Researcher: The target is Squamosa promoter-binding protein 15 from Streptomyces adustus: MSWVANVMISVDMADNASVKTLSEWLRTEAPRRTQPEARGVGFLNLLTSTETNQWGGWKNPECAVWAGVLNHADLDALKQRVFETPWREPNMVQLLVMDQEESFFRIWMIRGNELRQFAPLQPNEEDEGFFEDAGFYLNG

The starting design is an 80-residue minibinder: HKDTYYYSFEPFVKMTDEDGDTEYEDYDVKIRLRGRKALLAFKNLETGEKFTDTKELDTDNRQLQFIKVYLHILKVLQNH

The predicted pose of the binder on its target:
Amino acid sequence: MSWVANVMISVDMADNASVKTLSEWLRTEAPRRTQPEARGVGFLNLLTSTETNQWGGWKNPECAVWAGVLNHADLDALKQRVFETPWREPNMVQLLVMDQEESFFRIWMIRGNELRQFAPLQPNEEDEGFFEDAGFYLNG
Amino acid sequence: HKDTYYYSFEPFVKMTDEDGDTEYEDYDVKIRLRGRKALLAFKNLETGEKFTDTKELDTDNRQLQFIKVYLHILKVLQNH
């Protein structure tokens, strides 16, 4: 039986080593949701290049994006592990998690002394005024 | 099942220019993801400037769609 979660995490490039540590923890230590004797739920791969000019041009985002598909993950344990990591740039940490029962990502960011969810209350509810209420007028 | 998703979040991005100087950019980003199309609206929270963009996607897989949209957002911010 599978319990799949798609995970993406974006961090400052200086925090790549911390994501590697998180990925190793996911592979070997992270608790499984229903089988406490088993350890390991997956791992993360870097989606962005380690090359300093991977973006091209004269203005470069200083971030690294990692992703993986986890199986049987205790998502509260994942969130706690991310929160407890001593990030150099905690404000740049963006953890995105899509549980297989939800067809959308929830977004988590570190603000002050908490991991805070940044998402609409119901992202899959129709909202015809979504752009216009924020002052955008789209033709189409 | 609904096939439209609305996201609003504040990416906080460190940008480095050609002189090696860094700036943190703070945006409010709104996304409507419907079918294979993402409509994007950006507001620079420092200046109040607004602009929009669209992204066509080559997959129906919702997970891959969001990853591709997120990476696209970073590219758009690089160009502004």
């Amino acid at each position: 039986m599978s319990w799949v979660a798609n995970v993406m995490i974006s961090v400052d490039m200086a925090d790549n080593a911390s994501v590697k540590t998180l990925s190793e923890w996911l592979r070997t230590e992270a608790p499984r949701r229903t089988q406490p004797e088993a350890r390991g739920v997956g791992f993360l791969n870097l989606l962005t290049s380690t090359e300093t000019n991977q973006w091209g041009g004269w203005k470069n985002p200083e971030c690294a994006v990692w992703a993986g598909v986890l199986n049987h993950a205790d998502l509260d344990a994942l969130k706690q592990r991310v929160f407890e990591t001593p990030w150099r740039e905690p404000n740049m940490v963006q953890l995105l998690v899509m549980d297989q029962e939800e067809s959308f990502f929830r977004i988590w960011m570190i603000r002050g002394n908490e991991l805070r969810q940044f998402a609409p209350l119901q992202p899959n509810e129709e909202d015809e005024g979504f752009f216009e209420d924020a002052g955008f007028y789209l033709n189409g | 099942h609904k096939d439209t998703y609305y996201y609003s979040f504040e990416p906080f991005v460190k940008m480095t220019d050609e002189d090696g100087d860094t700036e943190y950019e703070d945006y409010d980003v709104k996304i409507r993801l419907r079918g294979r199309k993402a409509l994007l609206a950006f507001k620079n929270l420092e200046t109040g400037e607004k602009f929009t963009d669209t992204k066509e996607l080559d997959t129906d897989n919702r997970q891959l769609q969001f990853i591709k949209v997120y990476l696209h957002i970073l590219k758009v911010l690089q160009n502004h």

What does the site look like?

Modeller: Binder strand 2 pairs with the backbone of target N60 and E62, while strand 1 runs past target F104 and F105. The binder's helix lies across target M8, V65 and L96 and reaches the loop around W55, and its sheet meets target F130, F131 and F136. All structures and outcomes here are computed predictions, not measurements. Each variant is compared with the reference, the best design so far.

Researcher: What does E18D+Y24N+K50R do?

Modeller: It is predicted to be tolerated, leaving the reference unchanged. Binder D18 keeps the backbone hydrogen bond to target W58, and R50 meets target A134 and F136 as lysine does. Binder Y24 has only glancing contacts to lose.

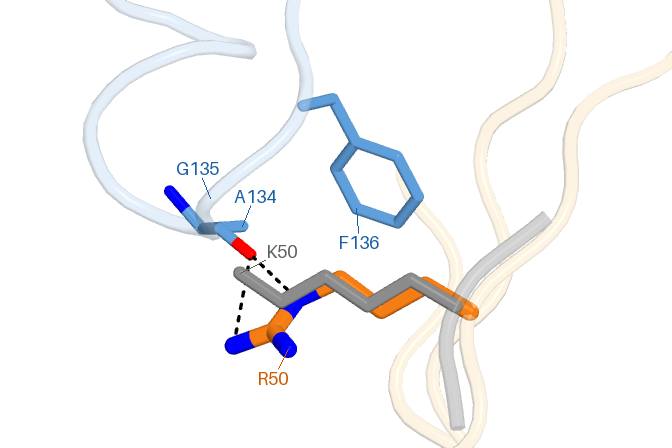
K50R beside target A134, G135 and F136, with the old side chain gray, the new one orange and target residues blue. These views use one predicted model apiece and draw its polar contacts as dashes; the description keeps to bonds found in a majority of the models.

Researcher: And D17A+E25L?

Modeller: The pair is predicted to be harmless, but is not carried forward. Binder position 17 only grazes the target either way. Leucine at 25, on strand 3, gives up a salt bridge to target K59, which suggests that bridge is dispensable.

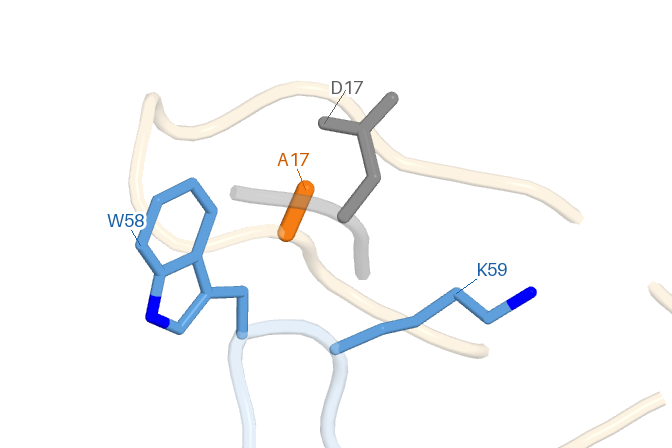
D17A beside target W58 and K59.

Researcher: How does Y6L+K30A+Q78E fare?

Modeller: It is predicted to be very damaging, and the binder cannot be placed reliably. In the reference, binder Y6 hydrogen-bonds to target E126 and D127, K30 lies against target F130 and F131, and Q78 bonds to the backbone of the target's W55 loop. All change together, so the blame cannot be divided.

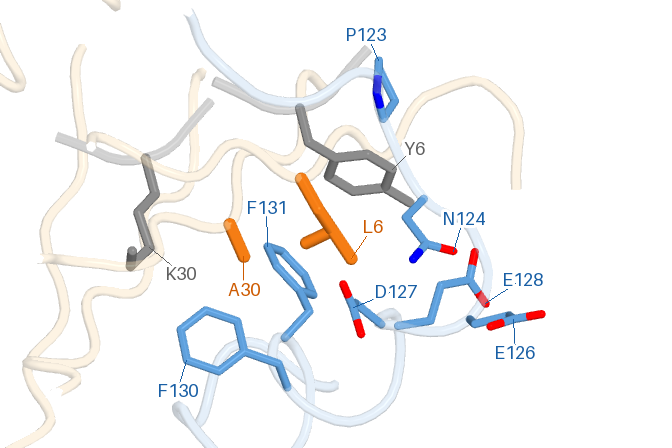
Y6L and K30A near target E126, D127, F130 and F131.

Researcher: What about M15R+Y70T?

Modeller: This variant ranks lower, and the pose shifts. Binder M15 rests against target K59 and P61, and arginine brings a like charge close to that lysine. On the helix, threonine loses Y70's hydrogen bonds to target S10 and Q94. Either change could be responsible.

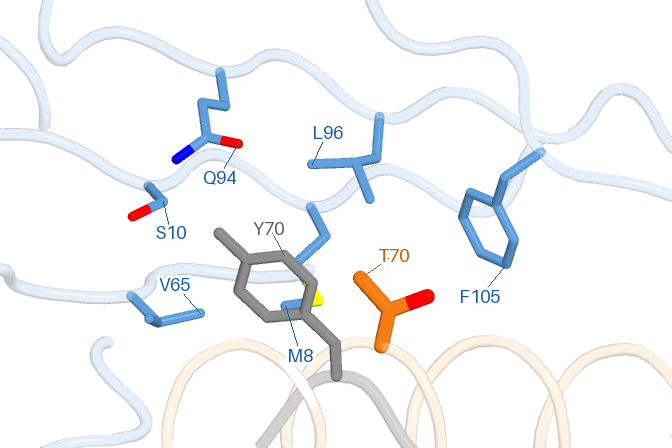
Y70T among target M8, S10, Q94 and L96.

Researcher: What happens with K14R?

Modeller: It is predicted to be advantageous and becomes the reference. On strand 2, arginine keeps lysine's salt bridge to target D12, backbone pairing with E62 and contact with M92. The gains appear elsewhere: binder S8 and E10 hydrogen-bond to target A119 and R111, and F9 meets target Q94. The local contacts do not explain the improvement.

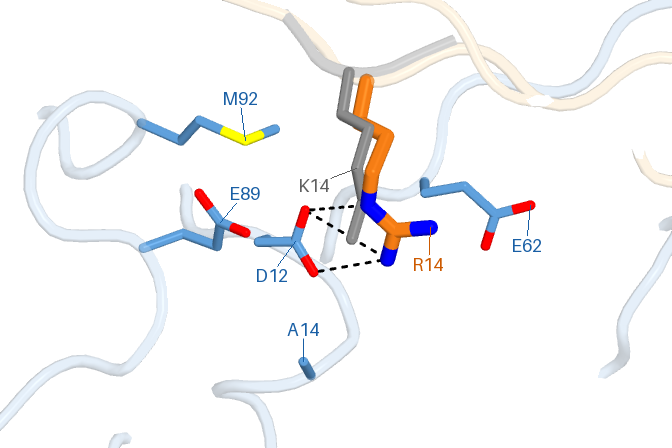
K14R beside target D12, E62 and M92.

Researcher: And T4A+Y7H+R14E?

Modeller: That ranks far lower, with no dependable placement. Binder T4 is peripheral, but Y7 lies against target F105, I107 and P120. Glutamate at 14 would face target D12 with a like charge, a plausible cause that this variant does not isolate.

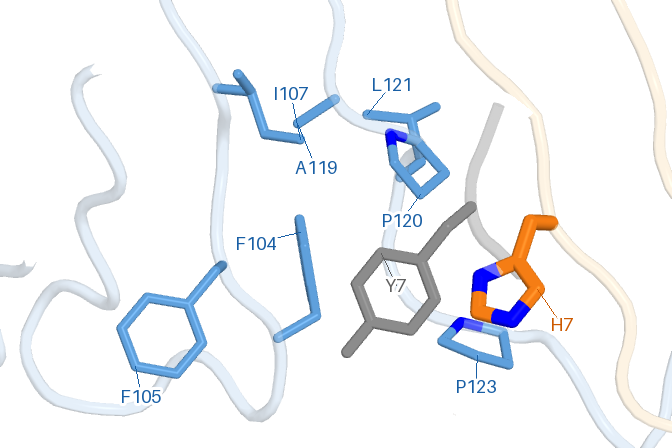
Y7H near target F105, I107 and P120.

Researcher: What does R14Y do by itself?

Modeller: It is predicted to be harmful. Tyrosine merely brushes target P61, and both the salt bridge to D12 and this position's backbone pairing with E62 disappear. This acidic patch appears to prefer a positive side chain.

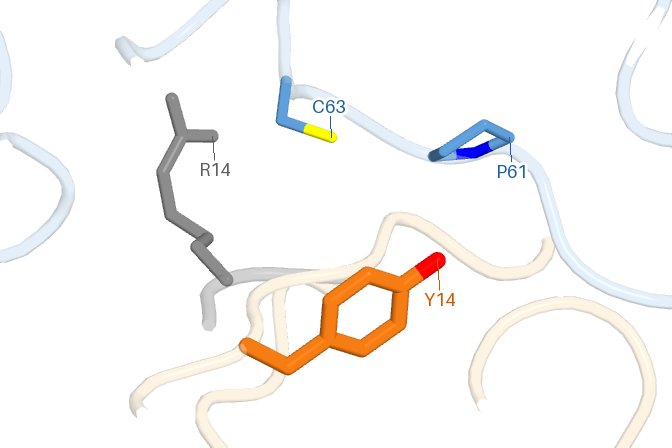
R14Y near target P61 and C63, with the old binder laid onto the new pose.

Researcher: How about Y70N?

Modeller: It ranks far lower. Binder Y70 fits against target M8 and V65 while hydrogen-bonding to S10 and Q94, whereas asparagine contacts only target L96. Like threonine, it is probably too short to fill the space and reach those polar partners.

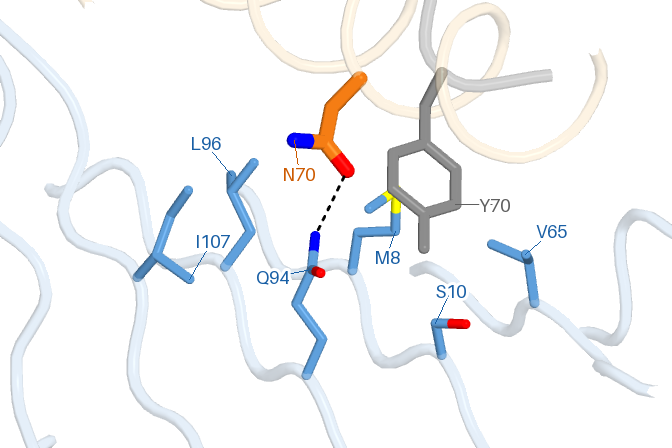
Y70N among target M8, S10, V65, Q94 and L96.

Researcher: What comes of F12L+R14K+Q78S?

Modeller: The combination is predicted to be helpful, and all three mutations enter the reference. Binder L12 keeps contact with target N91 but not M92, and the restored K14 retains the salt bridge. Near the helix end, S78 makes backbone-to-backbone hydrogen bonds with target W58 and K59. A smaller side chain may let the backbones approach, though serine cannot be credited alone.

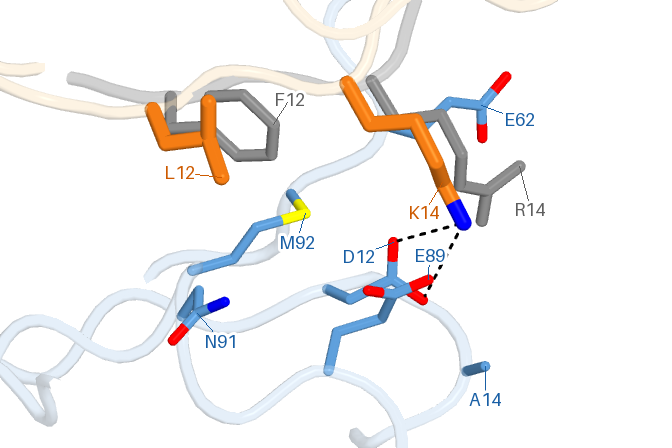
R14K and F12L beside target D12, E62, N91 and M92.

Researcher: And K30I+T52D+K75F?

Modeller: This set is predicted to be damaging. Binder I30 loses contact with target F131, and D52 loses threonine's packing against target F136 and L138, a greasy patch unlikely to suit a carboxylate. Position 75 hardly reaches target W55 either way. Binder Y6 also loses its hydrogen bonds to target E126 and D127.

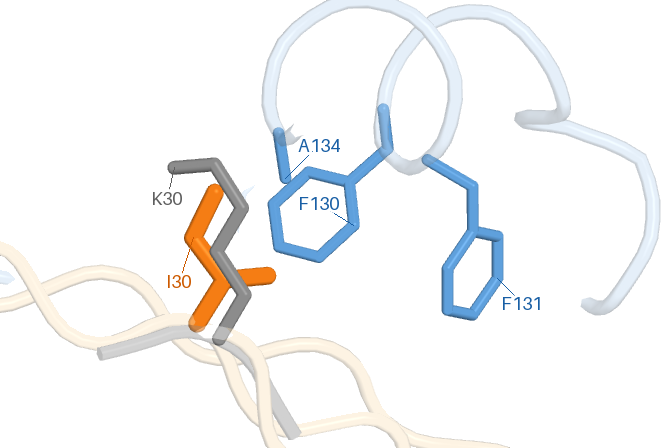
K30I beside target F130, F131 and A134.

Researcher: Where does K14L+Q63E rank?

Modeller: Far lower, without a trustworthy pose. Leucine cannot form the salt bridge to target D12, and glutamate puts a charge where the binder's helix meets target N6 and M98. Both could contribute.

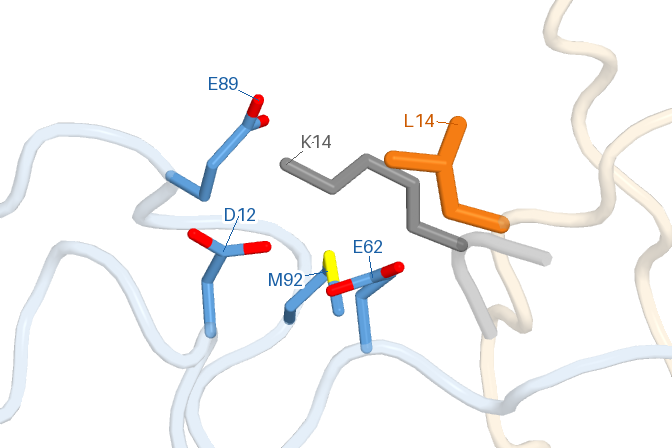
K14L near target D12, E62 and M92, with the variant laid onto the earlier design's pose.

Researcher: What about F51L?

Modeller: It is predicted to be harmless, and the reference stays. Either side chain on strand 5 only skims target F136, so little seems to be at stake.

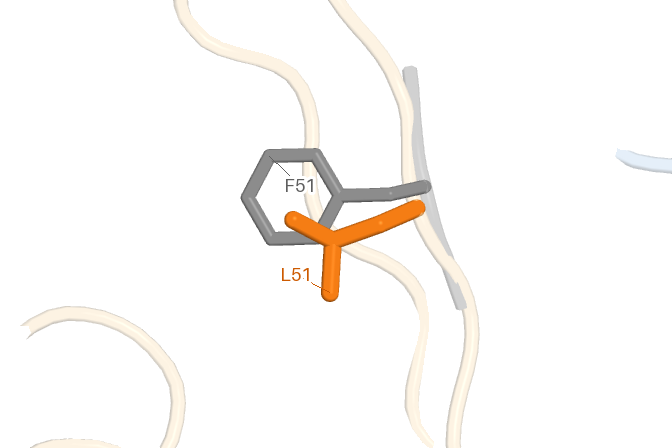
F51L, with no target residue close enough to be drawn.

Researcher: How does M15L+L74F do?

Modeller: It ranks far higher and becomes the reference. Both positions keep their partners: target K59 and P61 for L15, and target W55, P61 and C63 for F74. Elsewhere, binder I67 reaches target F105, and S78 gains hydrogen bonds to the backbone of target W55 and G57. The aromatic ring may fill its hollow better, but the two mutations are not separated here.

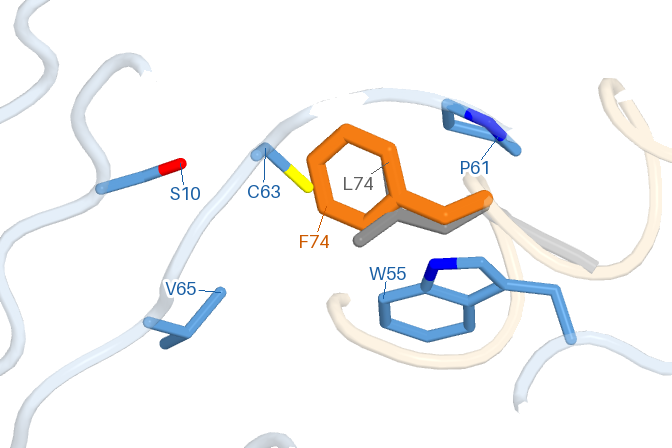
L74F among target W55, P61, C63 and V65.

Researcher: And P11N+T16Y?

Modeller: The pair is predicted to be very harmful, leaving the binder's position uncertain. Binder T16 pairs with the backbone of target N60 and hydrogen-bonds to E62, where tyrosine may be too bulky. Binder P11 makes little contact, but replacing it could loosen its loop.

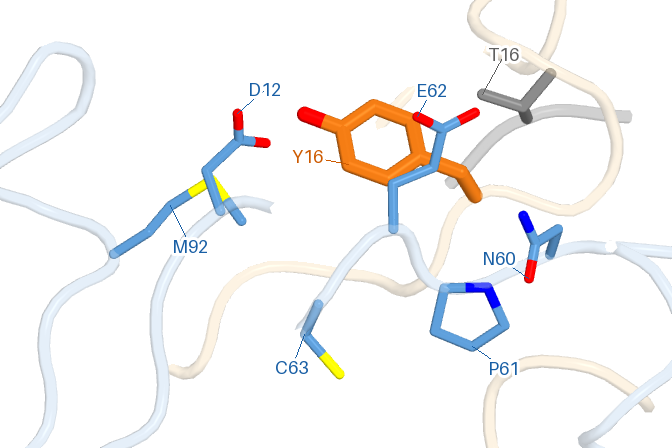
T16Y near target N60, P61 and E62, with the variant laid onto the earlier design's pose.

Researcher: What does K14E+A41L give?

Modeller: A much lower ranking, and no reliable pose. Glutamate would probably be repelled by target D12, while leucine could crowd target F131 and F136, which sit against binder A41 on strand 4.

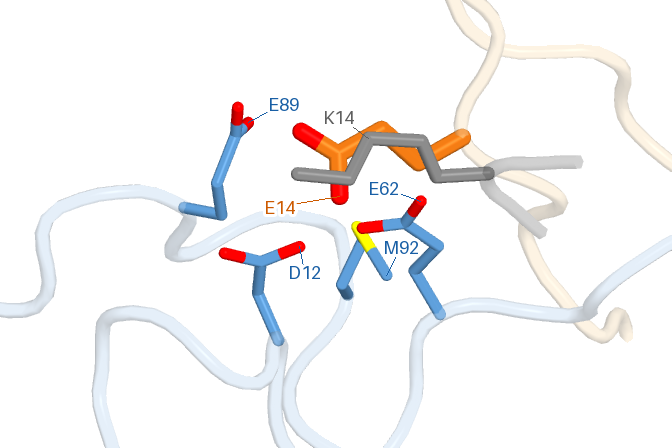
K14E near target D12, E62 and E89, with the variant laid onto the earlier design's pose.

Researcher: How about K14R+E18H+F74L?

Modeller: It ranks lower. Binder R14 keeps lysine's contacts, and H18 trades packing against target W58 for a hydrogen bond to the G57 backbone. Binder L74 has the same partners as phenylalanine, with less bulk. Since K14R alone is predicted to help in an earlier background, suspicion falls on the other two mutations.

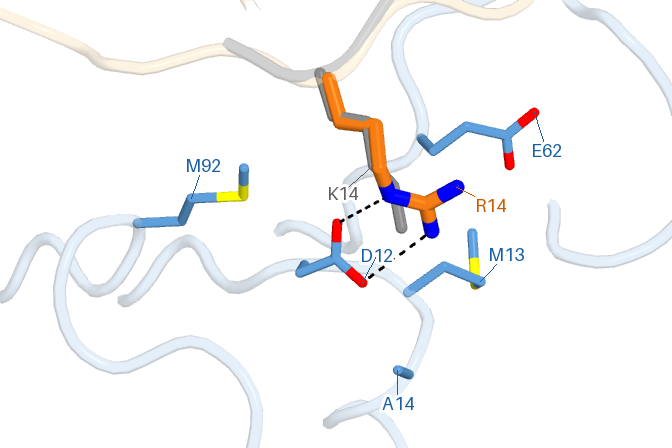
K14R beside target D12, E62 and M92.

Researcher: And S78M?

Modeller: It is predicted to be highly damaging. Methionine lies against the target loop but loses the hydrogen bonds that binder S78 makes with the backbone of target W55, G57, W58 and K59. Nonpolar contact apparently cannot replace that close polar fit.

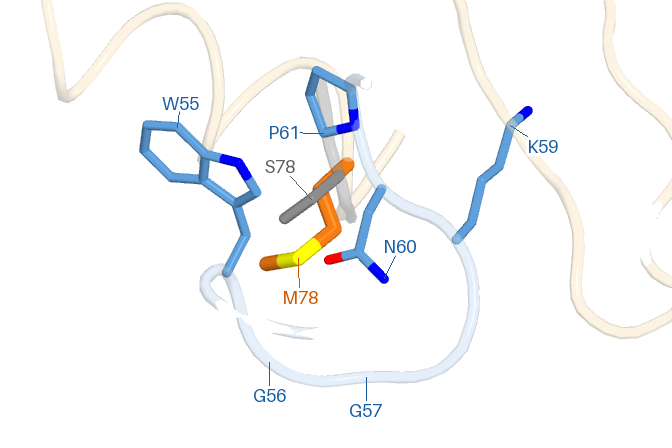
S78M beside target W55, G56, G57, K59 and P61.

Researcher: Which design is best overall?

Modeller: The one carrying F12L+M15L+L74F+Q78S, which ranks far higher than the start and has a confidently predicted interface: HKDTYYYSFEPLVKLTDEDGDTEYEDYDVKIRLRGRKALLAFKNLETGEKFTDTKELDTDNRQLQFIKVYLHIFKVLSNH

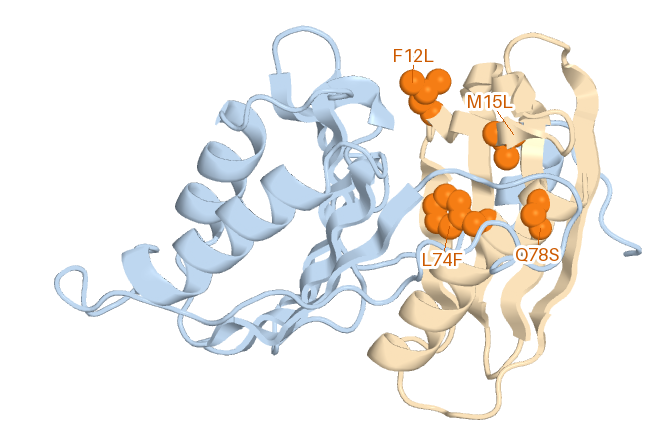
The whole final complex, with the target pale blue, the binder pale orange and side chains that differ from the start as orange spheres.

Researcher: So what does this target want from a binder?

Modeller: Single mutations give the clearest lessons. The predictions favor lysine or arginine at binder position 14, facing target D12, and tyrosine at 70, reaching target S10 and Q94. At 78 they favor a small polar serine, tucked against the backbone of the target's W55 loop.

Combined mutations give less certain support to leucine at binder position 15 with phenylalanine at 74, around target P61. They also favor keeping binder Y6, Y7, T16 and Q63, along with K30, A41 and T52 against the target's phenylalanine-rich patch. Binder positions 17, 25 and 51 appear forgiving.

The predictions disfavor losing the positive charge at 14, shortening 70 or placing methionine at 78. More tentatively, they argue against a positive charge at 15, beside target K59, and an acid at 52, beside target F136.